# Mutating a nanobody against an alphaproteobacterial thioesterase domain-containing protein

The target is a thioesterase domain-containing protein from Alphaproteobacteria.

Target sequence: MPSWGNILKRIEKGEMEKAPPHVTALNLYAGKLTVLEPGRIRYDWPVDPAYMNPVAVFGGYLATLADQTCSFALMTMLKDDQNFTTVDLQMHFFRPVTEGVLACEGHVLNVSKTQAYVEAVFTNGDGKLALKARAVERIIPA

Starting nanobody, numbered sequentially: QVQLVESGGGLVQAGGSLRLSCAASGSTSGILIMGWYRQAPGKQRELVAAIFSTGGISYADSVKGRFTLSRDNAKNTVYLQMNSLKPEDTAVYYCNVYAGGDYWGQGTQVTVSS

Folding the sequences together gives this model.
């Protein structure tokens, strides 16, 4: 069974060496949790120029960050006998992300026995909305 | 496994300059990110600047154009040159290194008087 309390403590401390392999492979360790509350997280990601195309940070990488942001938010609400899997992730891009620190906020909108609805909202360093994401998570036995 | 030694903080008048340094020692071959965070009284710790192993640098909007982060790879040392300092830059500045986990310096006080 996962220990969500222990996992969240490691994330808050930035201890990602024991994270699933995708965290290292996708460099998801760069951001820092700045808010960790039931149903709500904030994760500040310093824009890494390595993920830019000629215009902006690659949208697929932003979707990867949004998936992580929604997942962190849901983990704050799960019992240790629960696990989850993402069954839908929808992205809406409003402004390019090019520099500075991206504020990645996750909010659990609703949790039932078998499903969760989670929103991610990313704000550029100038305070303007960069994107929104909506995830549907299936809650399953651990 | 990584030890951090910070220096360079202090008291300075608005418009002045300071240079912070942070030297990493120990298991330094695994360092992927080095940089600086700051925390003002009553506020959360926030990123100031970070340098990635690829050489890329990210700055918070509030310091862009005024602060410059650089790295001496041979010494595993990062420097934060802080120019045009403002009273709102007053905070404890923490060196941060990511090497399979976060390592933090002890913090150095920067106070900008008007």
């Amino acid at each position: 069974m996962p220990s969500w309390g222990n996992i969240l403590k490691r994330i808050e401390k930035g201890e990602m060496e024991k994270a699933p392999p995708h965290v290292t492979a996708l460099n998801l360790y760069a951001g820092k949790l700045t808010v960790l509350e039931p149903g709500r997280i904030r994760y500040d990601w310093p824009v890494d120029p390595a993920y830019m195309n000629p215009v902006a940070v690659f949208g697929g990488y932003l979707a990867t960050l949004a998936d992580q942001t929604c997942s962190f938010a849901l983990m704050t609400m799960l019992k240790d006998d629960q696990n989850f899997t993402t069954v839908d992730l929808q992205m809406h891009f409003f402004r390019p992300v090019t520099e500075g620190v991206l504020a990645c906020e996750g909010h659990v909108l609703n949790v039932s026995k078998t499903q969760a609805y989670v929103e991610a909202v990313f704000t550029n360093g100038d305070g303007k909305l960069a994107l929104k994401a909506r995830a549907v998570e299936r809650i399953i036995p651990a | 496994q990584v030890q951090l030694v910070e220096s360079g903080g202090g008291l300075v008048q608005a418009g002045g300059s300071l240079r912070l340094s942070c030297a990493a020692s120990g298991s330094t071959s695994g360092i992927l990110i080095m940089g600086w965070y700051r925390q003002a009284p009553g506020k959360q710790r926030e990123l100031v600047a970070a340098i990635f192993s690829t050489g890329g640098i990210s700055y918070a909007d509030s310091v862009k154009g005024r602060f410059t982060l650089s790295r001496d790879n041979a010494k595993n040392t990062v420097y934060l040159q802080m120019n045009s300092l403002k009273p709102e830059d007053t905070a404890v500045y923490y060196c941060n290194v990511y090497a399979g986990g976060d390592y933090w310096g002890q913090g150095t006080q920067v106070t900008v008087s008007s």

However plausible they seem, all structures and binding effects here are computed rather than measured.

## Round 1: Y98W

Should we worry that Y98W, in the nanobody's CDR3, might wreck binding?

Yes, binding is predicted to worsen sharply. Y98 rests against target Y29, whereas the tryptophan variant has no reliable docking pose. The larger ring may not fit.

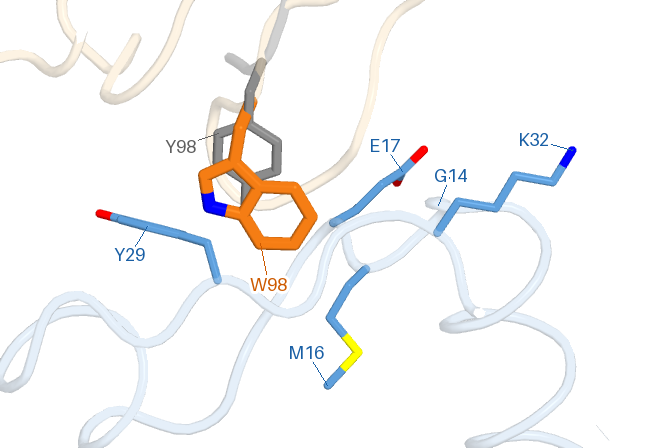
Y98W near target M16, Y29 and K32, with the old side chain gray, the new one orange and target residues blue. In every panel, a dashed line is a polar contact in that particular model; only those that persist from model to model count as bonds in the text.

## Round 2: F52L, G56P, Y59H and Y98K

Do F52L, G56P, Y59H and Y98K together gain or lose affinity relative to the parent, the best design so far?

They lose a great deal of predicted affinity. In the parent, CDR2's F52 covers target P46 through P49, G56 and Y59 graze the surface, and Y98 meets target Y29. The variant cannot be placed confidently. Removing contacting aromatic rings may be responsible, but no mutation is isolated.

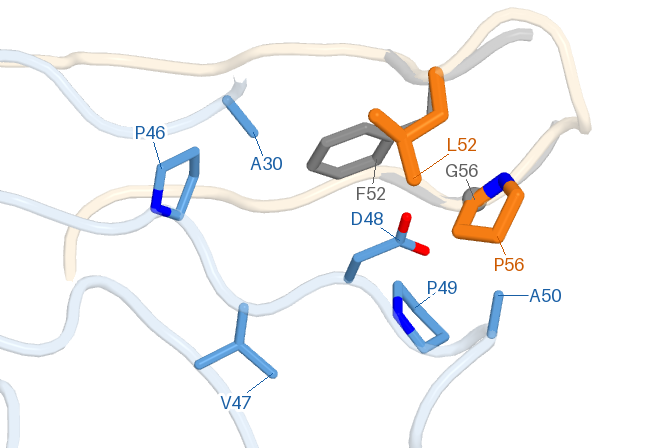
F52L and G56P, overlaid on the parent's pose, near target P46 through P49.

## Round 3: L32R, F52Y, S58A and Y98H

Would a variant with L32R, F52Y, S58A and Y98H bind less well than the parent?

No, it is predicted to bind far better and becomes the parent. In CDR1, R32 trades leucine's contact with target Y29 for a hydrogen bond to target N27. Y52 adds a hydrogen bond to the target's P46 backbone. A58 gives up serine's bonds to the backbone of target V47 and G100 but stays against P46, while H98 still meets target Y29.

Elsewhere, binder A50 reaches target P46, and binder N96 hydrogen-bonds to target K32. The credit belongs to the combination.

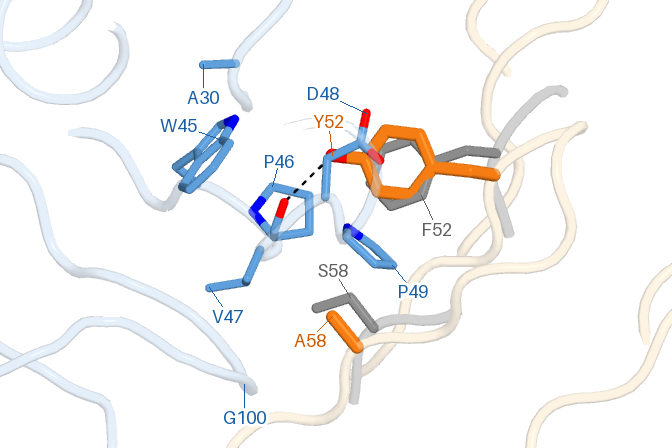
F52Y and S58A near target P46, D48 and G100.

## Round 4: G101K

Does G101K strengthen or weaken the complex?

It strengthens the modelled complex and is carried forward. The CDR3 glycine only skims target G14 and M16, whereas lysine lies against target E15. Opposite charges may help, although no salt bridge appears. The gain comes despite losing binder N96's hydrogen bond to target K32.

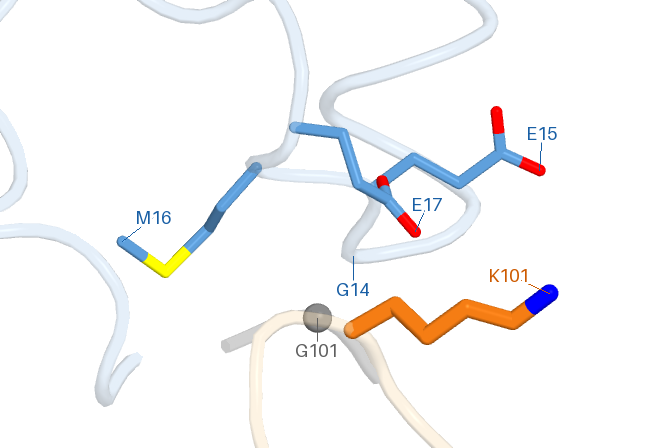
G101K near target G14 through E17.

## Round 5: H98Y

Is there reason to fear that restoring tyrosine with H98Y will damage binding?

Yes, predicted binding is much worse. Tyrosine keeps histidine's contacts with target M16 and Y29 but loses G14, and binder G100 loses its backbone hydrogen bond to target M16. The smaller histidine probably lets CDR3 sit more snugly against this loop.

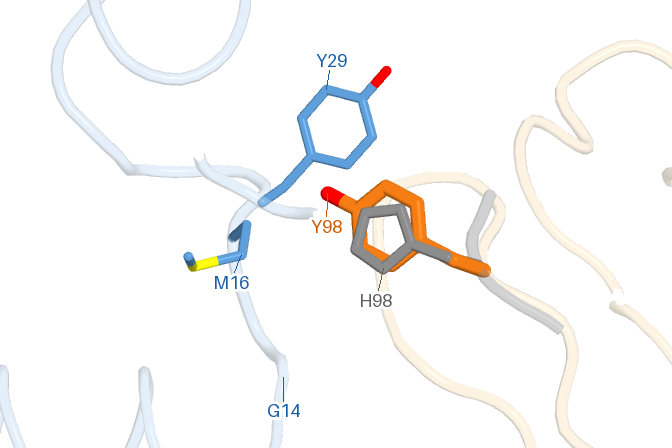
H98Y near target G14, M16 and Y29.

## Round 6: G100I

Does the nanobody gain or lose affinity with G100I?

It loses predicted affinity. Both residues make the same backbone hydrogen bond with target M16, so the contacts do not explain the loss. A branched, hydrophobic side chain may suit this CDR3 position poorly.

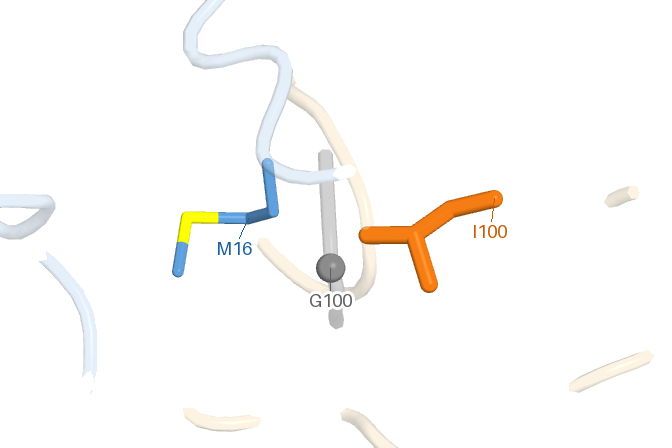
G100I near target M16.

## Round 7: N96M

Would the N96M variant bind less well than the parent?

Yes, it is expected to bind less well. Either CDR3 residue only brushes target K32, but the mutation costs binder W104 its contact with that lysine. The longer methionine may disturb neighboring packing.

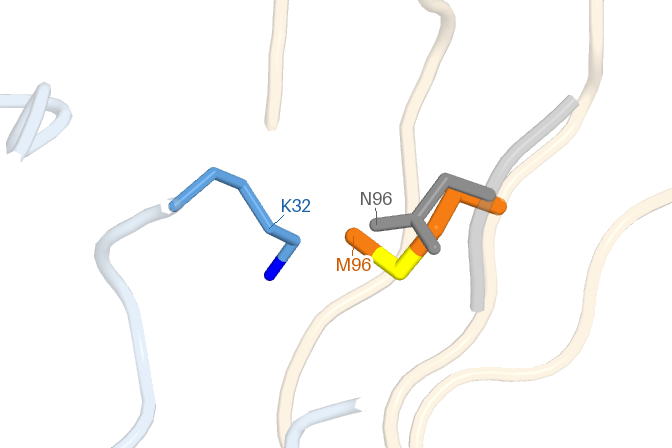
N96M near target K32.

## Round 8: G56S

Does G56S tighten or loosen the complex?

It greatly loosens the predicted complex. Glycine hardly reaches target P49, while serine packs against it and hydrogen-bonds to target D48. Binder D61 and K64 also gain contacts. These additions do not explain the result; CDR2 may need a backbone shape that favors glycine.

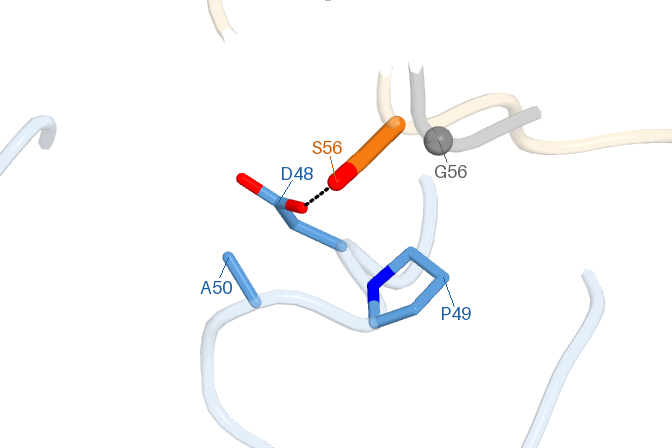
G56S near target D48, P49 and A50.

## Round 9: I57W

Should we be concerned that I57W could spoil binding?

Yes, computed binding falls steeply. I57 has no consistent target contact, and tryptophan only grazes target V47 and P49. The contacts offer little explanation, though the bulky ring might distort CDR2.

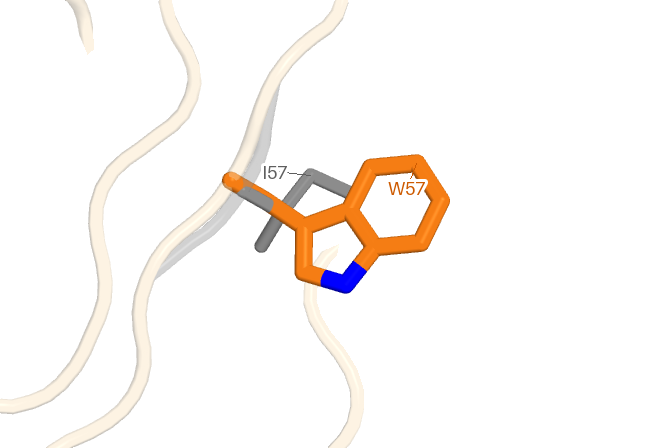
I57W, with no target residue close enough to draw.

## Round 10: R32D

Is affinity gained or lost with R32D?

Neither: predicted affinity is about the same, and the parent keeps arginine. In this comparison, both side chains lie against target Y29. Tolerance of a charge reversal suggests that positive charge is not essential here.

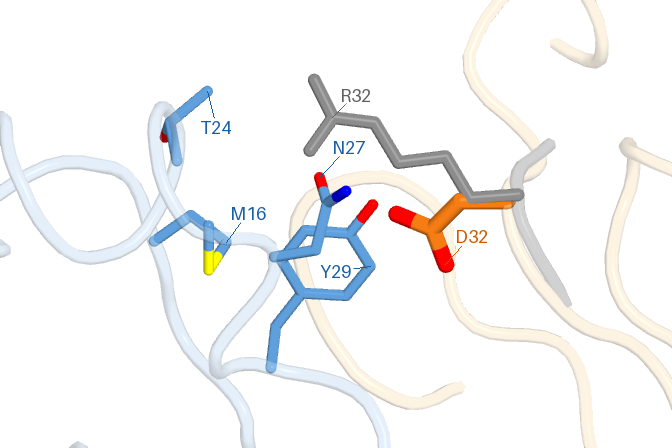
R32D near target M16, N27 and Y29.

## Round 11: Y52M

Would Y52M make the nanobody bind less well?

No, it is predicted to bind about as well, and tyrosine stays. Methionine keeps contact with target P46 and D48 but loses A30 and the hydrogen bond to P46. New hydrogen bonds may compensate, from binder S53 to target N27 and Y29, and from binder T54 to target D48.

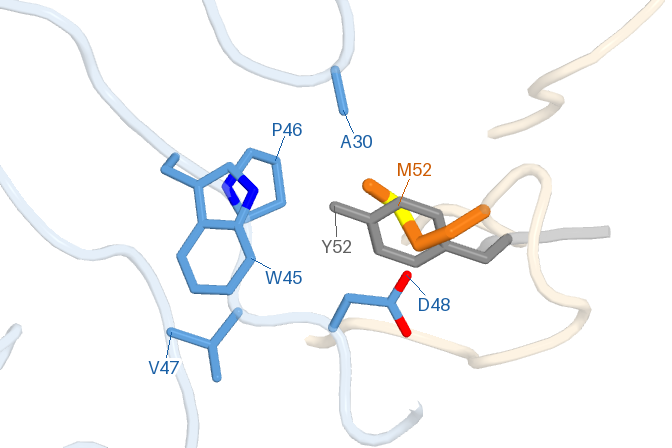
Y52M near target A30, P46 and D48.

## Round 12: Y52F

Does Y52F make the complex stronger or weaker?

It weakens the modelled complex. Phenylalanine covers target P46 through P49 but loses A30 and lacks a hydroxyl to bond with P46's backbone. Unlike methionine, it brings no new hydrogen bonds nearby, which may explain the difference.

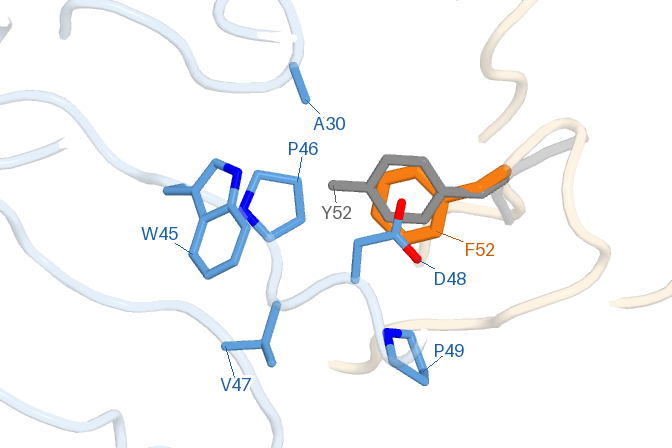
Y52F near target A30 and P46 through P49.

## Round 13: R32F, I33Y, Y52R and Y59L

Should we worry about combining R32F, I33Y, Y52R and Y59L?

Yes, binding is predicted to be far worse, and no dependable pose emerges. The parent's R32 and I33 meet target Y29, its Y52 sits against target P46, and its Y59 is peripheral. Crowding in CDR1 or a charge beside the proline could be harmful, but the effects cannot be separated.

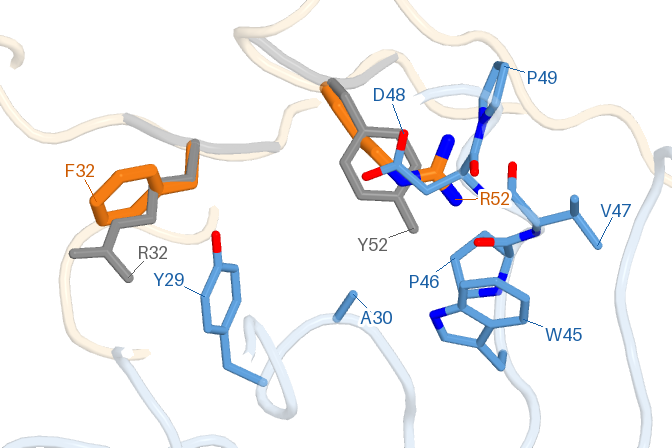
Y52R and R32F, overlaid on the parent's pose, near target Y29, A30 and P46.

## Round 14: G100D

Does the G100D variant gain or lose affinity compared with the parent?

It gains predicted affinity and becomes the parent. The backbone hydrogen bond with target M16 persists, so the contacts leave the gain unexplained. Given isoleucine's result, a small polar side chain may suit the loop's shape or solvation better than a hydrophobic one.

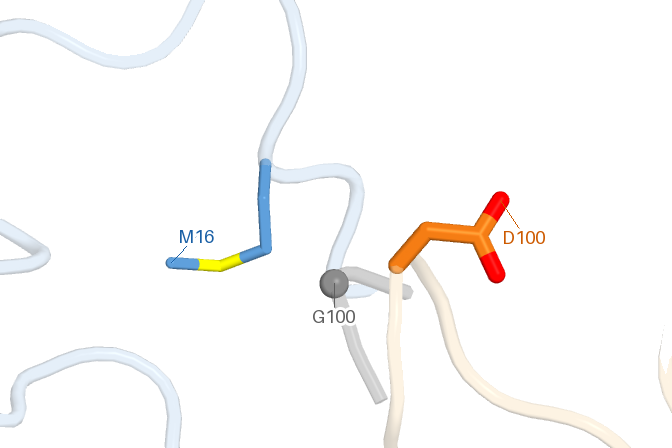
G100D near target M16.

## Round 15: Y52D, Y59R, N96D and D100Y

Would Y52D, Y59R, N96D and D100Y together reduce binding?

Yes, the predicted loss is large, with no trustworthy pose. In the parent, Y52, N96 and D100 hydrogen-bond to target P46, K32 and M16 respectively, while Y59 makes scant contact. Aspartate at binder position 52 might repel target D48, though any of the mutations could contribute.

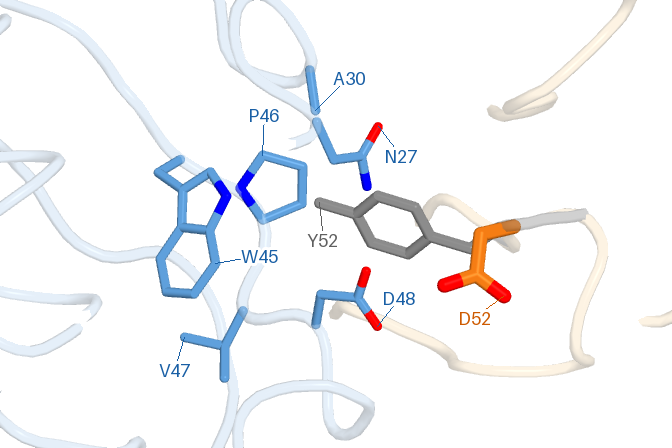
Y52D, overlaid on the parent's pose, near target A30, P46 and D48.

## Round 16: R32K, G56L, Y59W and A99H

Do R32K, G56L, Y59W and A99H strengthen or weaken the complex?

They are predicted to weaken it severely, leaving its arrangement uncertain. The parent's R32 hydrogen-bonds to target N27 and L28, while binder G56, Y59 and A99 touch only lightly. Replacing G56 is a plausible cause, given the serine result, but it is not tested alone here.

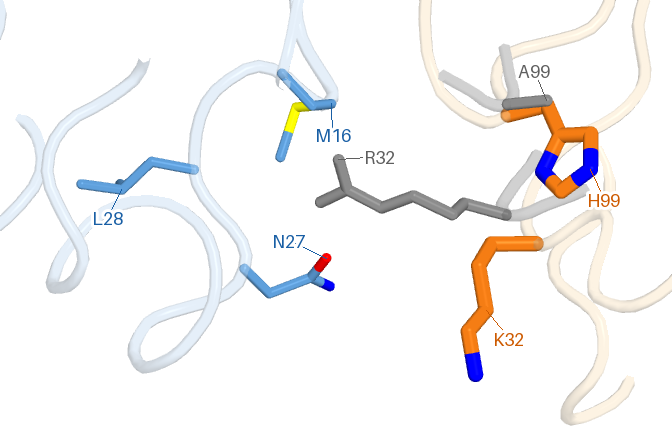
R32K and A99H, overlaid on the parent's pose, near target M16, N27 and L28.

## The resulting design

The best design comes from round 14 and carries L32R, F52Y, S58A, Y98H, G100D and G101K. It is predicted to bind far better than the start, with a confidently modelled interface.

Final sequence: QVQLVESGGGLVQAGGSLRLSCAASGSTSGIRIMGWYRQAPGKQRELVAAIYSTGGIAYADSVKGRFTLSRDNAKNTVYLQMNSLKPEDTAVYYCNVHADKDYWGQGTQVTVSS

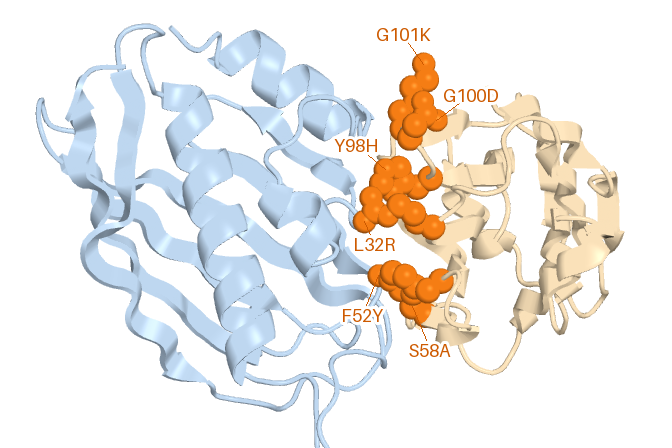
The final complex, with the target pale blue, the binder pale orange and mutated side chains as orange spheres.

## What this target wants

In CDR3, the predictions favor a compact histidine at 98 against target G14, M16 and Y29, aspartate at 100, and lysine at 101 beside target E15. Binder Y37, N96, D102 and W104 surround target K32 with aromatic packing, a hydrogen bond and a salt bridge.

Around target P46, they favor nonpolar contacts from binder L47, A50 and A58, plus a hydrogen-bonding tyrosine at 52, where methionine does about as well. Binder position 32 tolerates arginine or aspartate.

The predictions argue against replacing binder G56, even when that adds contacts. They also disfavor phenylalanine at 52, tryptophan at 57, methionine at 96, larger rings at 98 and isoleucine at 100.